# Nanobody design against Breznakia thioredoxin

The target is thioredoxin from Breznakia: MKRIYLLIIALLLVACTAKKTEDVAIELQPNKGEVVGITLNEVNQMVEDEDSFVVIFSQTYCGSCMSFFSQTDEYTTEVGLRLYDVTLDKEERSETENLELMEKHFSGFQTTPTIYVVSKGEIVGTLDSSKEEPTLDAYKTLLKESGVIK

The starting nanobody, numbered sequentially along its chain: QVQLVESGGGLVQAGDSLRVSCAGSGFTFSIDIEGWFRQAPGKEREFVASINREGRTNYADSVRGRFTISRDNAESMMYLQMNSLKPEDTAVYYCAAIVYLPLSDGTYRIKFYWGQGTQVTVSS

Predicted complex (target, then binder):
């Protein structure tokens, strides 16, 4: 009874902390924001290192990715965010193998673009294009609600 | 300096065809992704078409089957062939280029370049 009770409390506490909206420790440099490409292995390592960052998963033939960048590129620069990009079709492996590597830390990924906010190795915000249009307003909402911007 | 300059816009009638062009200059790296966007008065800029380095294309649903994106690497030109034009295709058409610039640490910077636009007007 007591041991099960403690496990239930611990699980509830983990769920509550996963919904925190506290500030994310990402340094912004106004008017110096940029999009920086990294590999899938590198972003998985950043999660394992307990880094804080924002990442978009994209493909070079993804129209919604082009639409997202066209709406957000100027804003990303102005707000001063370093947005990491993993372009999945530039990886030196199959799409199936990419999805298997993404299961390590980005389980539930479905389609490009998807933007994750990661705080100390934990996903604290997601903008999933299969669930909502990745507009400029959606991007700003993601960043604000995740605690990247005020 | 890198420039993208659109041309070939004009006034046409519904059902007509038109080809808009984009001339690129000043690129020191090859372009990874080329795209066309459009903006009607009072609306947000919307995606129309893209083509990647391997020639794989994508189109907005509103233009699929009517528009064709292509490029001519020998002439440093990008094209959008627009067939069966409708009044709702009236917009300023912008070309865009995305370049992946390799850095010394093995990462890359993604650069976005935009043209100034060319007007396409489709009368009924």
């Amino acid at each position: 009874m007591k041991r099960i009770y403690l496990l239930i409390i611990a699980l509830l506490l983990v769920a509550c902390t996963a919904k925190k909206t506290e500030d994310v420790a990402i340094e912004l440099q106004p008017n110096k924001g940029e999009v920086v490409g990294i590999t899938l292995n590198e972003v998985n390592q950043m999660v394992e290192d307990e880094d804080s960052f924002v990442v978009i998963f994209s493909q070079t033939y993804c129209g919604s990715c082009m639409s997202f960048f066209s709406q957000t590129d100027e804003y990303t620069t102005e707000v001063g965010l370093r947005l990491y990009d993993v372009t999945l079709d530039k990886e030196e492996r199959s799409e199936t193998e990419n999805l298997e590597l993404m299961e390590k830390h980005f389980s539930g990924f479905q389609t490009t673009p998807t933007i994750y906010v990661v705080s100390k190795g934990e996903i604290v915000g997601t903008l999933d294009s299969s669930k909502e249009e990745p507009t400029l307003d959606a991007y700003k909402t993601l960043l604000k609600e995740s605690g990247v911007i005020k | 300096q890198v420039q993208l300059v659109e041309s070939g816009g004009g006034l046409v009638q519904a059902g007509d065809s038109l080809r808009v062009s984009c001339a690129g200059s000043g690129f020191t790296f090859s372009i990874d992704i080329e795209g066309w966007f459009r903006q009607a008065p009072g609306k947000e800029r919307e995606f129309v078409a893209s083509i990647n380095r391997e020639g794989r294309t994508n189109y907005a649903d509103s233009v699929r089957g009517r528009f064709t994106i292509s490029r001519d690497n020998a002439e440093s030109m990008m094209y959008l062939q627009m067939n069966s034009l409708k009044p709702e295709d009236t917009a300023v058409y912008y070309c865009a280029a995305i370049v992946y610039l390799p850095l010394s640490d093995g990462t890359y910077r993604i650069k976005f370049y935009w043209g100034q636009g060319t007007q396409v007007t489709v009368s009924s």

All structures and changes in binding described here are predicted, not measured.

## Target E34 and the patch around T60 and M66

The first step is R109K, in the binder's CDR3, where the arginine forms a salt bridge with target E34. R109K is expected to leave binding as is, so the starting design remains the baseline. Lysine keeps the bridge, which suggests that either positive side chain serves.

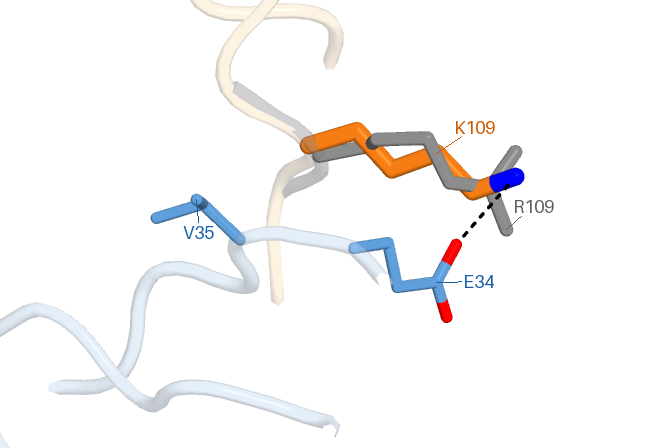
R109K beside target E34 and V35, with the old side chain gray, the new one orange and the target's residues blue. Only one of the repeated predictions is pictured each time, with dashes for its possible hydrogen bonds; a bond that most other predictions lack is treated as absent in the text.

Next comes I33F in CDR1, where isoleucine rests against target T60 and M66. The I33F variant is predicted to be a far weaker binder than the baseline and is dropped. Phenylalanine keeps both contacts and also reaches target Y61, but its rigid ring probably crowds the space between the target's loop and helix.

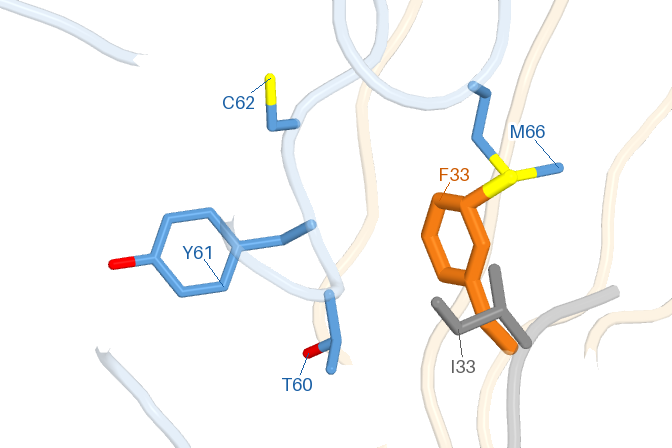
I33F with target T60, Y61, C62 and M66.

The same isoleucine is now changed by I33V, paired with G106T at a CDR3 glycine that has no steady target contact. In the model, this variant may well bind more tightly, and it becomes the baseline. Valine still meets target T60 and M66, while threonine lies against target T39 and hydrogen-bonds to E42. Either the smaller side chain or the new polar contact could account for the gain.

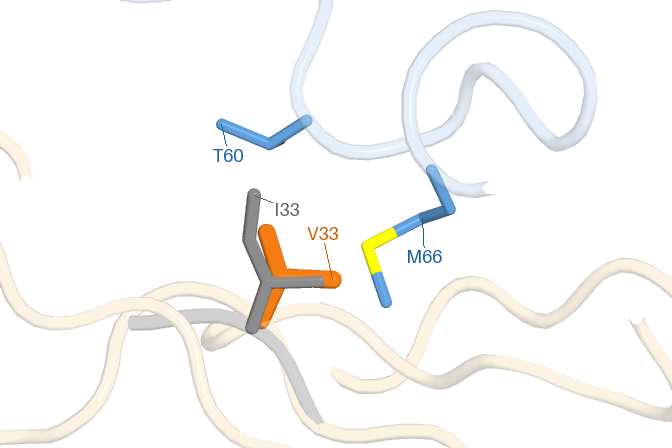
I33V with target T60 and M66.

## Target K90, the strand at G37 and the neighboring loop

This step combines D32E in CDR1 with Y100F in CDR3. The aspartate only grazes target K90, and the tyrosine lies against it. The pair is expected to improve binding, and both substitutions enter the baseline. Glutamate, one carbon longer, forms a salt bridge with K90, while phenylalanine contacts target T87 and K90. Elsewhere, binder F47 picks up target S67 and binder Y108 leaves K90. The bridge is a plausible cause, though neither substitution is tested alone.

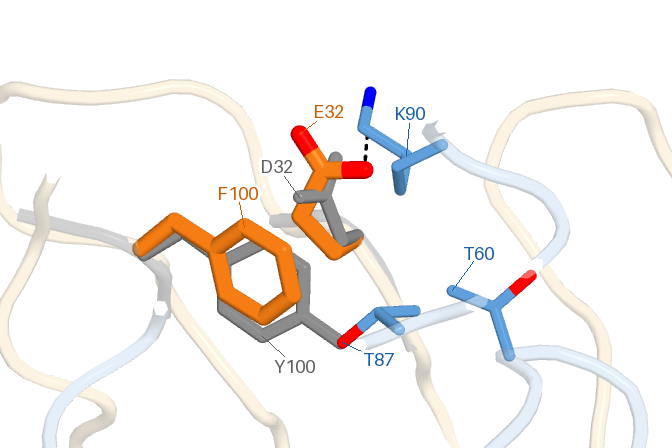
D32E and Y100F with target T60, T87 and K90.

Y108D replaces a CDR3 tyrosine that touches target G37 and shares a backbone hydrogen bond with it. The Y108D variant is predicted to bind no differently from the baseline, which stands. The packing on G37 disappears, as does binder F47's contact with target S67. The hydrogen bond survives, since it needs no side-chain atoms.

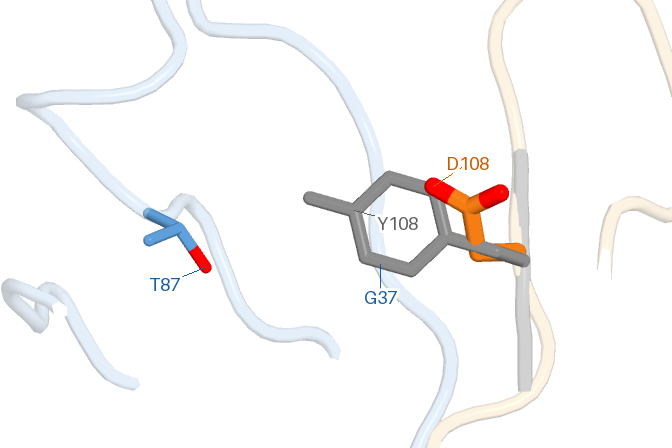
Y108D with target G37 and T87.

Y108N puts a neutral amide in place of the same tyrosine beside target G37. On its own, it may well match the baseline in predicted binding, and it is not kept. Again the backbone bond holds and the packing goes, while binder F100 loses target K90. Charge appears to matter little at this position.

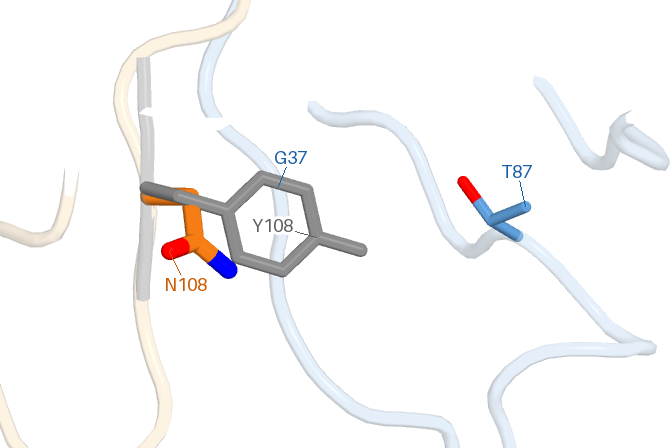
Y108N with target G37 and T87.

V33F returns to the CDR1 valine that touches target T60 and M66. V33F is expected to weaken binding, so valine stays. The ring meets the same two residues, but binder F47 loses target S67 and binder F100 loses target K90. Phenylalanine has now fared poorly here in two backgrounds, which supports the idea that space is limited.

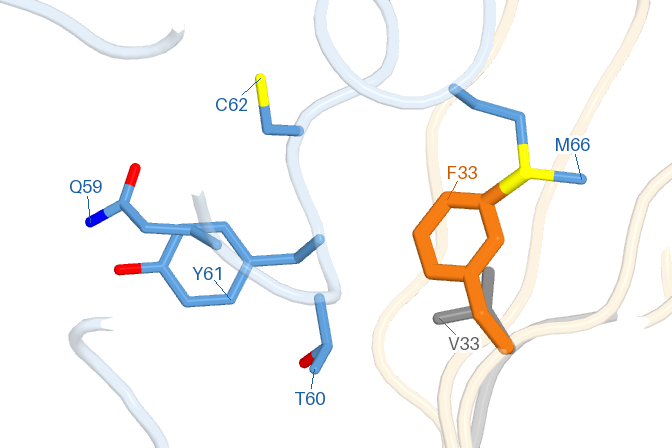
V33F with target Q59, T60, Y61, C62 and M66.

E32W replaces the binder glutamate that pairs with target K90. The E32W variant is computed to be a much weaker binder than the baseline and is set aside. Tryptophan lies against the lysine but cannot balance its charge, and a new hydrogen bond from binder Y108 to target D85 does not compensate. The lost bridge and the added bulk may both contribute.

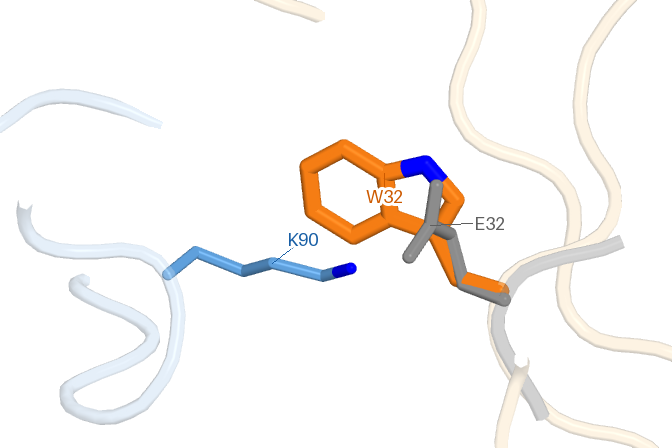
E32W with target K90.

Y108F removes only the hydroxyl from the binder tyrosine next to target G37. Taken alone, this variant may well bind as tightly as the baseline in the model, and tyrosine is retained. The backbone bond persists without the packing on G37. Binder F112 gains target M66, and binder F100 loses target K90. The hydroxyl seems dispensable.

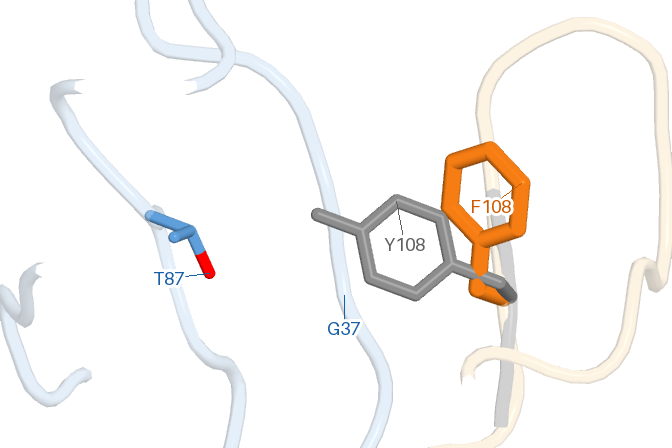
Y108F with target G37 and T87.

## The strand at V35 and the helix from M66 to D73

I98V and I110P arrive together in CDR3. I98 rests on target M66, while I110 touches target V35 and D85 and makes a backbone hydrogen bond with V35. The pair is expected to leave binding about as is, and the baseline holds. Valine scarcely reaches M66. Proline, which has no backbone NH, still touches V35 but loses the bond and the D85 contact. These losses do not explain the unchanged prediction.

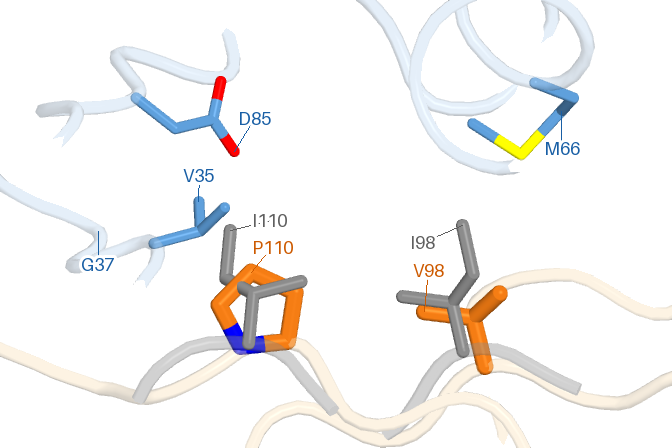
I98V and I110P with target V35, G37, M66 and D85.

F29S alters a CDR1 phenylalanine with no lasting target contact. The F29S variant is predicted to be no different from the baseline and is not adopted. Serine makes no steady contact either, so the position probably lies outside the interface.

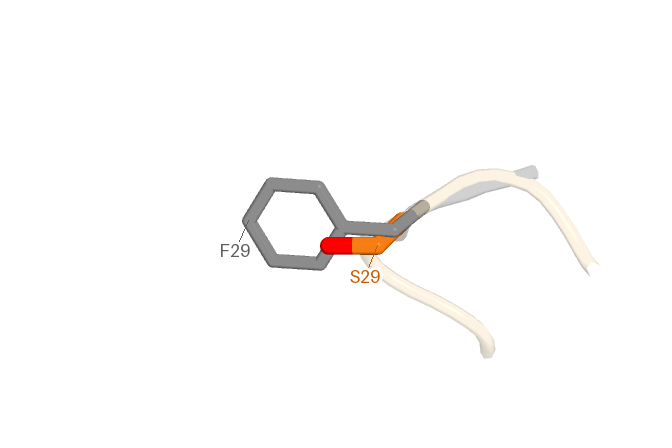
F29S, with no target residue near enough to be drawn.

F112L changes a CDR3 phenylalanine that sits against target F69. By itself, the F112L variant may well bind more tightly in the model, and it becomes the baseline. Leucine contacts target D73 instead, one helical turn along. A smaller, more flexible side chain may fit this helix better, but the contacts alone do not explain the gain.

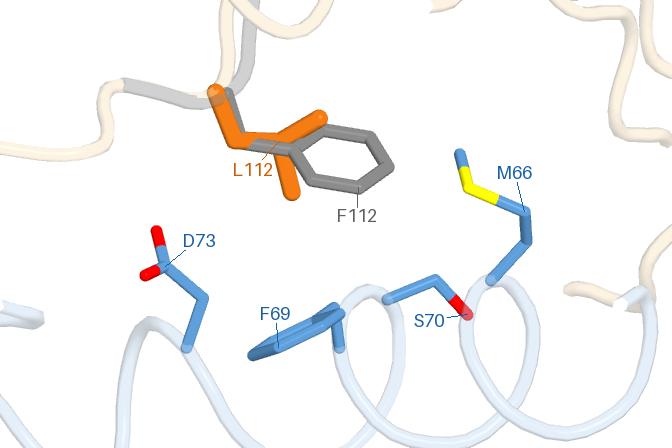
F112L with target M66, F69, S70 and D73.

The next step pairs I98L with Y108S. The binder's isoleucine touches target M66, and its tyrosine holds target G37 through the backbone. Together they are expected to leave binding unchanged, so neither is kept. Leucine only brushes M66, and serine preserves the backbone bond. Binder E32 adds packing on target K90, and binder L112 reaches target F69. The side chain at 108 again seems to matter little.

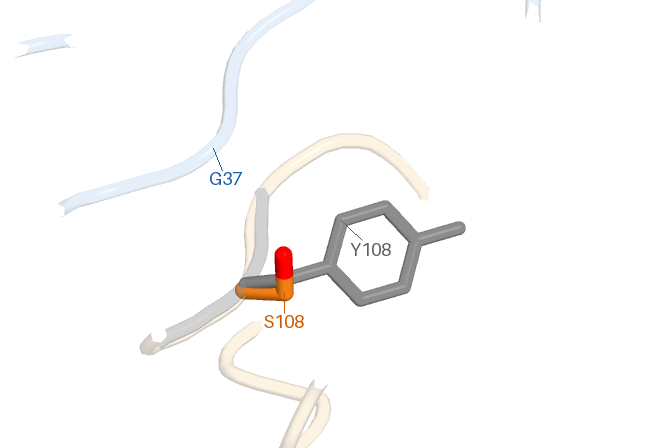
Y108S with target G37.

## The loop at T60 and Y61, and the strand at V35 and G37

R53F and N58M both lie in CDR2. The arginine sits near the like charge of target K90, and the asparagine hydrogen-bonds to the backbone of target Y61. This variant is predicted to bind much like the baseline, which stays in place. Phenylalanine removes the like charge and contacts target T60 and K90, while methionine trades the hydrogen bond for packing on Y61. A gain and a loss may cancel, or both may be minor.

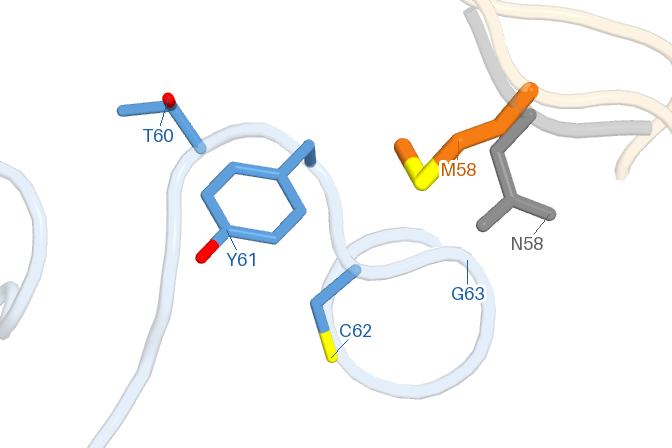
N58M with target T60, Y61, C62 and G63.

Y108F now appears with I110L. Binder Y108 and I110 make backbone bonds to target G37 and V35 respectively, and I110 also touches target V35, G37 and D85. In the model, the double variant may well bind as tightly as the baseline, and it is not carried forward. Both bonds remain. Phenylalanine rests on G37, while leucine keeps V35 and exchanges G37 and D85 for target F69. This strand seems to accept varied side chains.

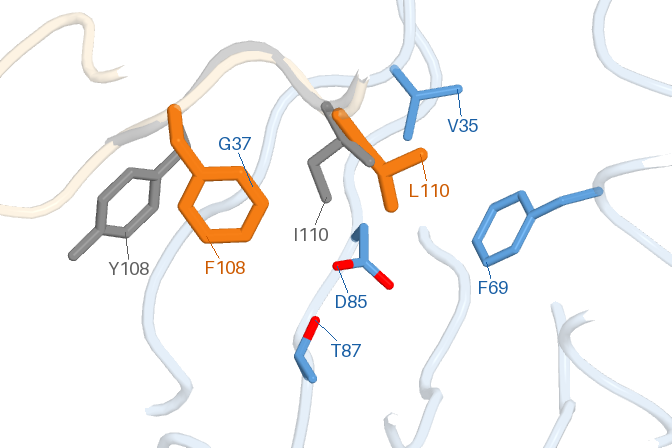
Y108F and I110L with target V35, G37, F69, D85 and T87.

N52H and R56F are made together in CDR2. The asparagine touches target T60 and hydrogen-bonds to it, and the arginine lies along target Y61. The pair is expected to weaken binding sharply and is discarded. Histidine keeps the T60 contacts, and both new rings meet Y61. Binder I110 loses target G37, and binder E54 no longer sits near the like charge of target D89. These changes do not explain so large a drop. Two rings may crowd the loop, but neither substitution can be singled out.

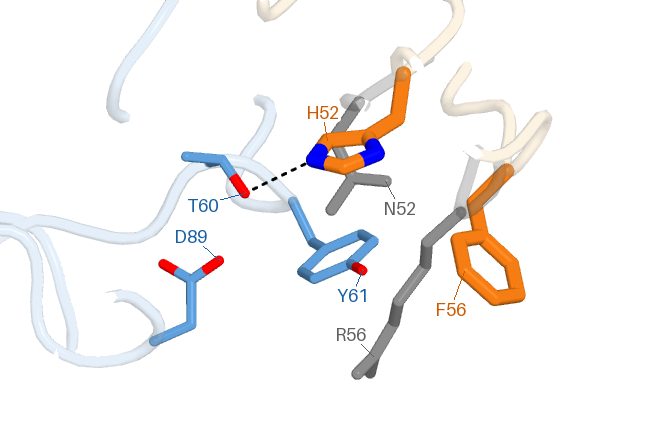
N52H and R56F with target T60, Y61 and D89.

## What this target wants from a binder

The best design carries D32E, I33V, Y100F, G106T and F112L, and is predicted to bind far better than the start: QVQLVESGGGLVQAGDSLRVSCAGSGFTFSIEVEGWFRQAPGKEREFVASINREGRTNYADSVRGRFTISRDNAESMMYLQMNSLKPEDTAVYYCAAIVFLPLSDTTYRIKLYWGQGTQVTVSS

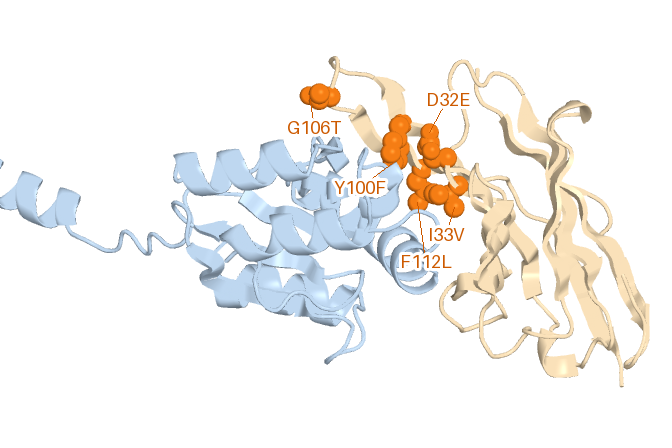
The final complex, with the target pale blue, the binder pale orange and side chains that differ from the start as orange spheres.

The predictions favor compact aliphatic side chains at two binder positions: valine at 33 against target T60 and M66, and leucine at 112 against target D73. They also favor glutamate at 32, paired with target K90. Phenylalanine at 100, on target T87 and K90, and threonine at 106, bonded to target E42, belong to the best design, although their separate contributions are unknown, as is that of V33.

Binder F37, F47 and W114 cover the target helix around M66 and S70 and are never varied. Binder 108 and 110 pair with the target's strand through the backbone and tolerate several side chains, even proline at 110 when combined with I98V.

The predictions disfavor phenylalanine at 33, tryptophan at 32, and histidine at 52 combined with phenylalanine at 56. Each adds an aromatic ring near the target's T60 loop or K90, and each is predicted to weaken binding even though the ring touches the target.